# Substitutions in a minibinder against a bacterial diphosphokinase

The target was bacterial 2-amino-4-hydroxy-6-hydroxymethyldihydropteridine diphosphokinase.

Target sequence: MGDVYIGFGSNRDDHLDNLMEALKHLGNFNLIIDRCSSVYATEGVDSGKGMPEFYNMVASFETTLGPKEVLSRCQYVEKLMGKDLTPLVARKIDLDLLYYGNLIICEDNLILPHPLAHRRRFVVIPMVEIAPDFVHPVMGLTMSQLNEKLPEEIGYVNKVKEIM

Starting binder sequence: MSRFENMSHEEARRELREAVERLKERGMTPRETIRYLDEFMGEEPAAEVLRRAGLSDEEIDRIAEDIAEILDVPVEEVRRGFER

Predicted structure:
Amino acid sequence: MGDVYIGFGSNRDDHLDNLMEALKHLGNFNLIIDRCSSVYATEGVDSGKGMPEFYNMVASFETTLGPKEVLSRCQYVEKLMGKDLTPLVARKIDLDLLYYGNLIICEDNLILPHPLAHRRRFVVIPMVEIAPDFVHPVMGLTMSQLNEKLPEEIGYVNKVKEIM
Amino acid sequence: MSRFENMSHEEARRELREAVERLKERGMTPRETIRYLDEFMGEEPAAEVLRRAGLSDEEIDRIAEDIAEILDVPVEEVRRGFER
């Protein structure tokens, strides 16, 4: 059993409902929720271009599925909830596989740890909430230590709703 | 402030070396390692990310040389991966 961490993002109306719906769908795929972060309101990347606010959270799961299967489930849920691949359309749900235990993988369609998980405040801050002592397999730092090293960024990351 | 920037640049170089060593330890090939590092630095090519962080071309080249030495590959292979 590995500790699996998945990031969630939504930047359409019904943000909270979208996050909760995605959680429910993942639970149907032998991904047993362990911990959920609060929901955070975050400034969208490239916000000067009319990008809506994101709601982000992370959750940890226990599963017997392998990392490729977990990724496949994330992709399936994304498709189920918003099959519009138009580049400029706001996303109903984004699901990012962040960590699968301490595995390091770099394949054409699977990269673990997620290569940007250590740099995104909207990932690191919720990870500190649920797993402050989890060690990033490539950087060798805990989530708390990563958070201490993040530069102050212009965009906000504000807690808006506690789930658990 | 230049001290903070120099410390930040030297820390970045050290962290990248340590990351490369960990990736190699875990059995990644040189090609996989260079690709992971390029993704690891951001959505833009790694050289561009480093330039925007304030590193000179000489500093970027030294990072590429460090990585090439650890991976035992020609430095041009690292440079190509970073400029993609």
């Amino acid at each position: 059993m590995g500790d699996v961490y998945i990031g969630f993002g939504s930047n359409r109306d019904d943000h909270l409902d979208n996050l909760m719906e995605a959680l429910k769908h993942l639970g149907n795929f032998n991904l047993i929720i362990d911990r959920c972060s609060s929901v955070y309101a975050t400034e969208g990347v490239d916000s000067g271009k009319g990008m809506p606010e994101f709601y982000n959270m992370v959750a940890s799961f226990e599963t017997t599925l392998g990392p490729k299967e977990v990724l496949s489930r994330c992709q399936y849920v994304e498709k189920l909830m918003g099959k519009d691949l138009t580049p400029l359309v706001a996303r109903k749900i984004d699901l990012d596989l962040l960590y699968y235990g301490n595995l390091i993988i770099c394949e054409d369609n699977l990269i673990l740890p997620h290569p940007l998980a250590h740099r995104r405040r909207f990932v690191v801050i919720p990870m500190v909430e649920i797993a402050p002592d989890f060690v990033h397999p490539v950087m060798g730092l805990t989530m708390s230590q990563l958070n201490e090293k993040l530069p102050e960024e212009i965009g906000y990351v504000n807690k808006v709703k506690e789930i658990m | 402030m230049s001290r903070f920037e120099n410390m930040s640049h030297e820390e970045a170089r050290r962290e990248l070396r340590e990351a490369v060593e960990r990736l190699k330890e875990r059995g990644m090939t040189p090609r996989e390692t260079i690709r992971y590092l390029d993704e690891f630095m951001g959505e833009e090519p790694a050289a561009e990310v480093l330039r925007r962080a304030g590193l000179s071309d000489e500093e970027i080249d030294r990072i590429a040389e460090d990585i090439a030495e650890i991976l035992d590959v020609p430095v041009e292979e690292v440079r190509r991966g970073f400029e993609r």

Nothing was measured: all structures and effects on binding were computed predictions.

Round 1. F40V replaced a phenylalanine in the binder's second helix that packed against target H118 and M139 and hydrogen-bonded to H118 through its backbone. The variant came out far behind the starting design in the prediction. It could not be placed reliably on the target; the short, β-branched valine may have filled the site poorly or weakened the helix.

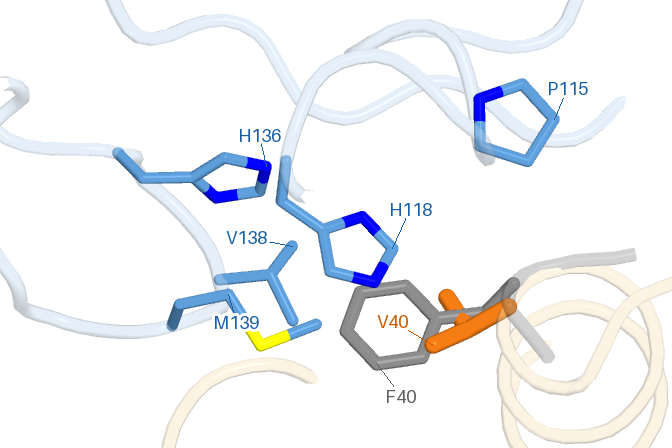
F40V near target H118, V138 and M139, with the old side chain in gray, the new one in orange and target residues in blue. In every panel, a dashed line is a polar contact in that particular model; only those that persist from model to model count as bonds in the text.

Round 2. F4Y added a hydroxyl to a binder loop residue with no steady target contact. The result was a predicted gain, and the variant became the incumbent. Y4 made no steady contact either, so the contacts did not explain the gain.

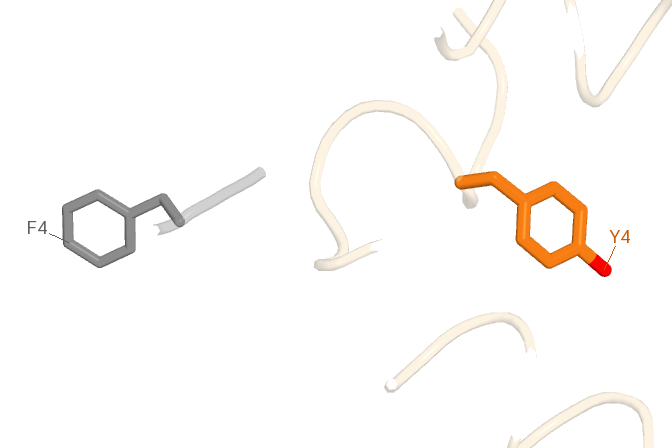
F4Y, with the old binder laid onto the new pose and no target residue close enough to draw.

Round 3. E15A shortened a glutamate in the binder's first helix that rested against target M139. It was predicted to destabilize the complex. A15 lost that contact, and although binder Y36 picked up target C106, this apparently did not compensate.

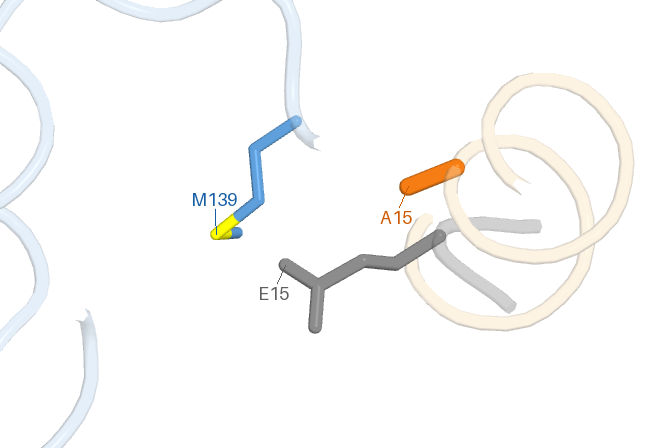
E15A beside target M139.

Round 4. E15V put a branched hydrophobic residue in place of the same glutamate, against target M139. It came out behind in the prediction. V15 only grazed the methionine, suggesting that reach mattered more here than hydrophobicity.

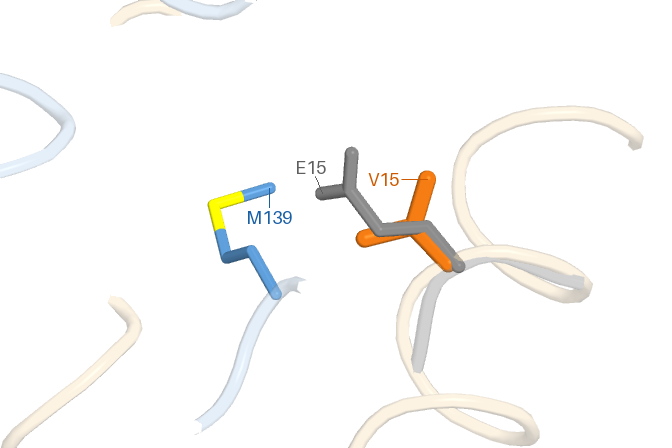
E15V beside target M139.

Round 5. R22Y+G42I replaced a first-helix arginine, which packed against target V138 and hydrogen-bonded to the V138 and M139 backbone, and a loop glycine that brushed target L116 and R119. A large predicted loss followed. No reliable binding arrangement emerged; lost hydrogen bonds or reduced loop flexibility could each have been responsible.

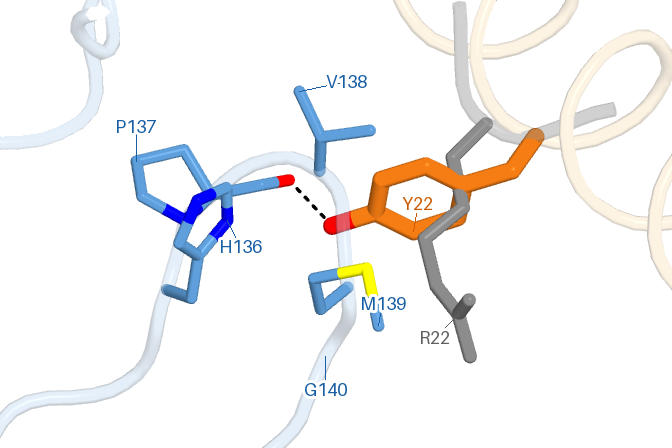
R22Y near target P137, V138, M139 and G140.

Round 6. Y36K replaced a second-helix tyrosine that lay against target I111, P113 and V138 and hydrogen-bonded to the P113 backbone. The substitution was predicted to destabilize the complex severely. The binder's position became uncertain, plausibly because a flexible, charged lysine could not stand in for a ring on this nonpolar patch.

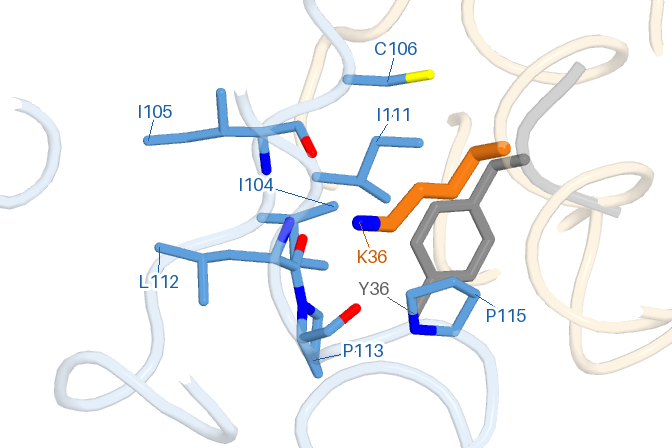
Y36K laid onto the earlier design's pose, near target I104, C106, I111 and P113.

Round 7. N6R changed a binder loop residue in contact with target P151. The variant came out level in the prediction and was not kept. R6 still lay against P151, and its charge found no steady partner.

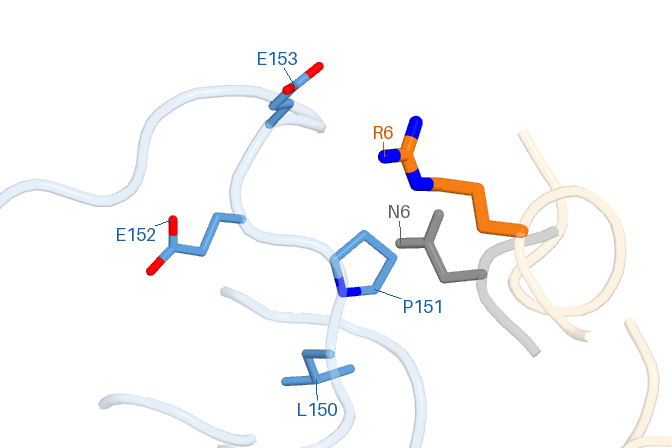
N6R near target L150, P151, E152 and E153.

Round 8. A19T enlarged a first-helix residue that only just reached target V138. The prediction was essentially unchanged, and the incumbent stayed. T19 remained peripheral. Binder M1 gained a backbone hydrogen bond to target R119 and binder Y36 met target C106, perhaps offsetting binder E15's lost contact with target M139.

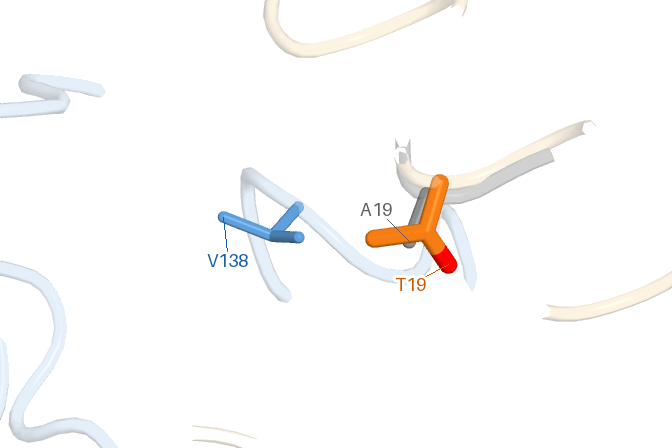
A19T beside target V138.

Round 9. E39W replaced a second-helix glutamate resting on target P115. It came out far behind in the prediction. W39 contacted both target I111 and P115, but the salt bridge from binder E43 to target R120 disappeared. The bulky ring may have disturbed the seating of the adjoining loop.

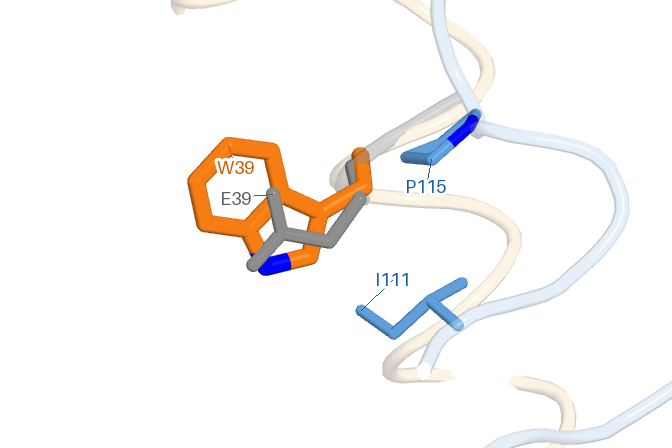
E39W near target I111 and P115.

Round 10. R3Y changed an N-terminal loop residue that made only glancing contacts, including with target H118, M139 and K149. It was predicted to stabilize the complex and joined F4Y in the incumbent. Y3 packed against target H118, R119 and L150, where a neutral ring probably suited the basic surroundings better than arginine. Binder E15 gained a salt bridge to target K149 and binder Y36 reached target C106, although binder F40 lost its hydrogen bond and E43 its salt bridge.

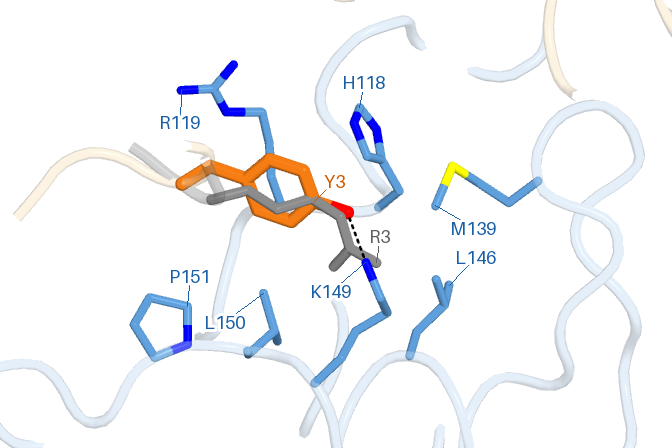
R3Y near target H118, R119, K149 and L150.

Round 11. M28L+M41I replaced a loop methionine touching target I104 and C106 and a second-helix methionine whose backbone hydrogen-bonded to target R119. The pair came out ahead in the prediction and was carried forward. L28 retained only the I104 contact, I41 kept the backbone bond, and binder E43 met target L116 and regained its salt bridge to R120. A better-seated loop may explain the gain, but neither substitution could be credited alone.

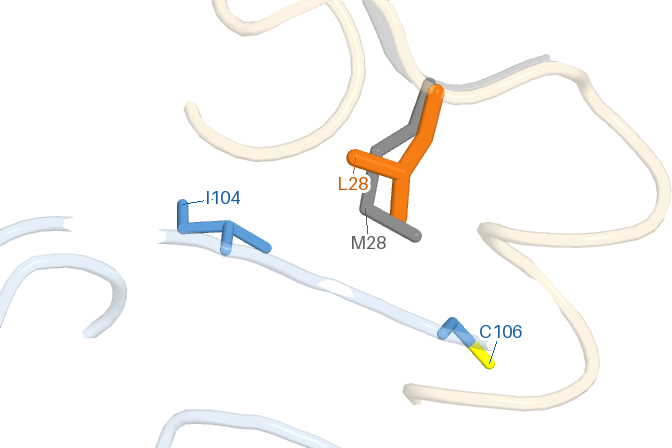
M28L near target I104 and C106.

Round 12. R22Q+E43Y altered the arginine bonded to the target backbone at V138 and M139 and the loop glutamate that contacted target L116 and R120. The outcome was a predicted loss. Q22 still touched V138 but bonded to the target P137 backbone instead, while Y43 kept L116 without the salt bridge. Either change in polar contacts could have accounted for the loss.

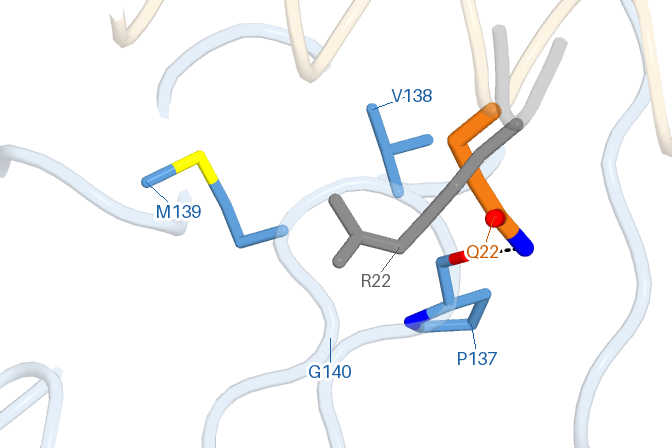
R22Q near target P137, V138, M139 and G140.

Round 13. R26W+E32W replaced a first-helix arginine, which bonded to the target N102 backbone and lay on I104, and a second-helix glutamate that skimmed target C106. In the prediction, the variant fell behind. W26 covered target N102 through I104 and bonded to the I104 backbone, while W32 covered target C106 through D108. The broader packing apparently did not repay the loss of hydrogen bonds to N102 and from binder R35 to target E107.

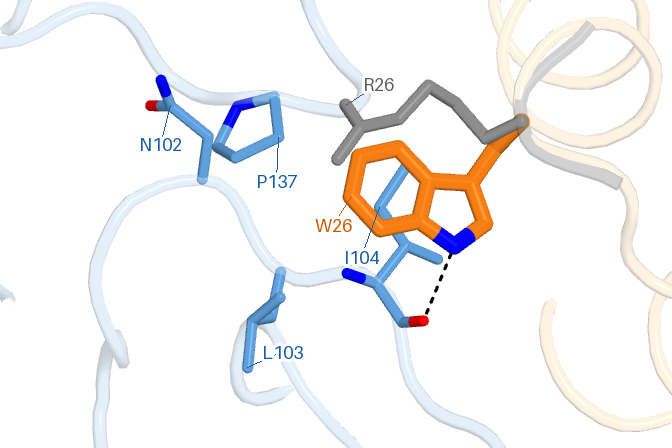
R26W near target N102, L103 and I104.

Round 14. L23F+E39W enlarged a first-helix leucine on target I104 and V138 and the glutamate now touching target I111 and P115. The predicted loss was large. Both new rings kept those partners, but binder R22 lost its bond to the target M139 backbone. Round 9 made W39 the likelier cause, leaving the effect of F23 unresolved.

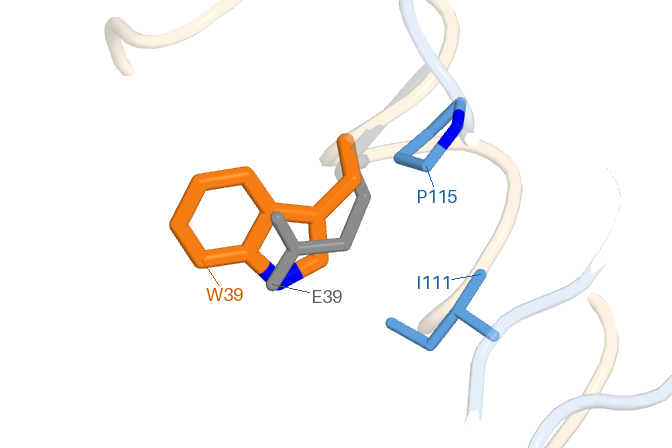
E39W beside target I111 and P115.

Round 15. E15Q neutralized the glutamate that packed against target M139 and paired with K149. It made no appreciable difference to predicted binding and was not adopted. Q15 kept the packing without the salt bridge, which, alongside the alanine and valine results, suggested that length mattered more than charge.

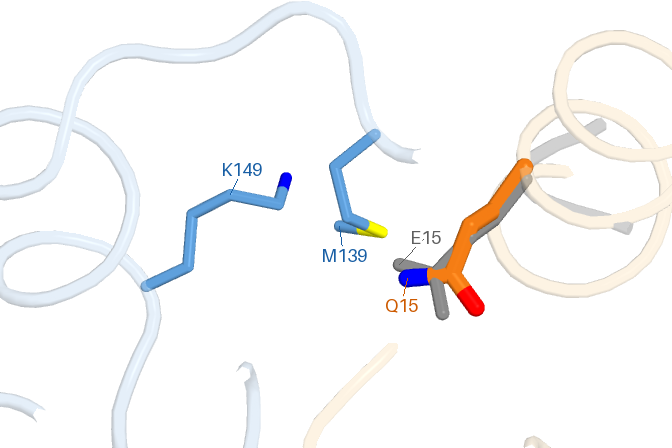
E15Q near target M139 and K149.

Round 16. Y3R+F40L removed two binder rings, the first on target H118, R119 and L150 and the second on target H118, V138 and M139. Together they were predicted to destabilize the complex. R3 packed only against M139; L40 kept H118 and M139 and bonded to H118 through its backbone, but lost V138. Binder E15, R35 and I41 each lost a polar contact. Round 10 implicated the reversion to arginine, while leucine's share remained unknown.

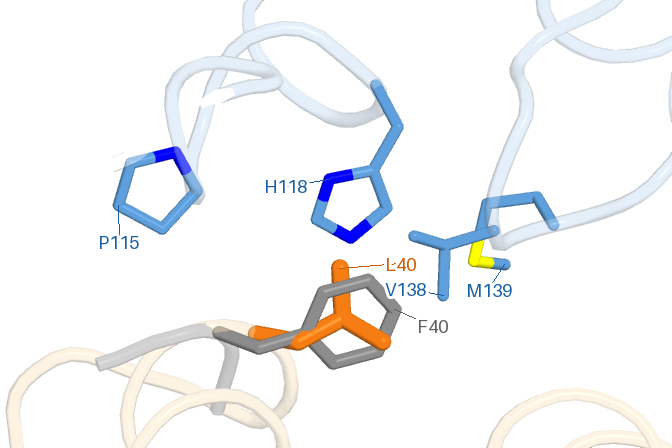
F40L near target P115, H118, V138 and M139.

Round 17. Y3F removed the hydroxyl from the loop tyrosine on target H118, R119 and L150. This brought a predicted loss. F3 kept those partners and added target M139 and K149, while binder E15 lost its contact with M139. The hydroxyl may have helped position the ring, though it showed no steady hydrogen bond to the target.

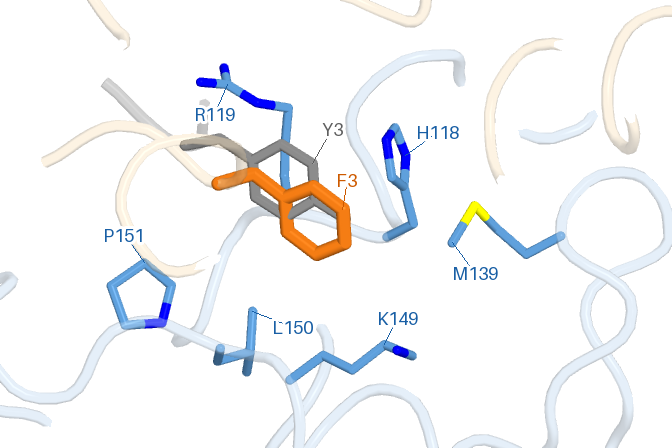
Y3F near target H118, R119, M139, K149 and L150.

Round 18. R26L replaced the arginine that lay on target I104 and hydrogen-bonded to the N102 backbone. It came out far behind in the prediction. L26 preserved the packing, but its side chain could not donate a hydrogen bond. The N102 bond, also absent with tryptophan, therefore appeared important.

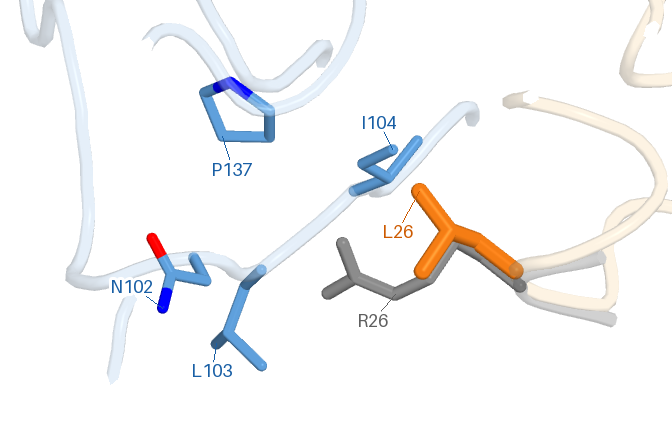
R26L near target N102, L103, I104 and P137.

The best design carried R3Y+F4Y+M28L+M41I. It came out far ahead of the starting binder in the prediction, with a confidently modelled interface.

Final binder sequence: MSYYENMSHEEARRELREAVERLKERGLTPRETIRYLDEFIGEEPAAEVLRRAGLSDEEIDRIAEDIAEILDVPVEEVRRGFER

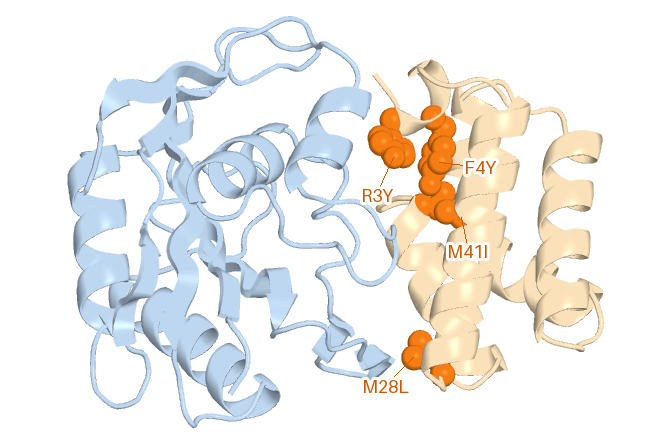
The final complex, with the target in pale blue, the binder in pale orange and the side chains that differ from the start as orange spheres.

Overall, the predictions favored a nonpolar center held by polar contacts. Aromatic binder residues Y36 and F40 covered target I111, P113, H118, V138 and M139, with binder L23 and L28 alongside on target I104. Binder arginines at 22, 26 and 35 supplied long hydrogen-bond donors to the target backbone, and binder R35 and E43 paired with target D108 and R120, respectively. Tyrosine was preferred at binder position 3, against target H118, R119 and L150, and for unexplained reasons at position 4. Position 15 favored glutamate or glutamine, long enough to reach target M139, whereas positions 6 and 19 tolerated the substitutions tried.

The predictions argued against lysine at binder position 36, valine at 40, short side chains at 15 and tryptophan at 39. They also disfavored variants that traded the arginines' hydrogen bonds for hydrophobic bulk, even when more of the target was contacted.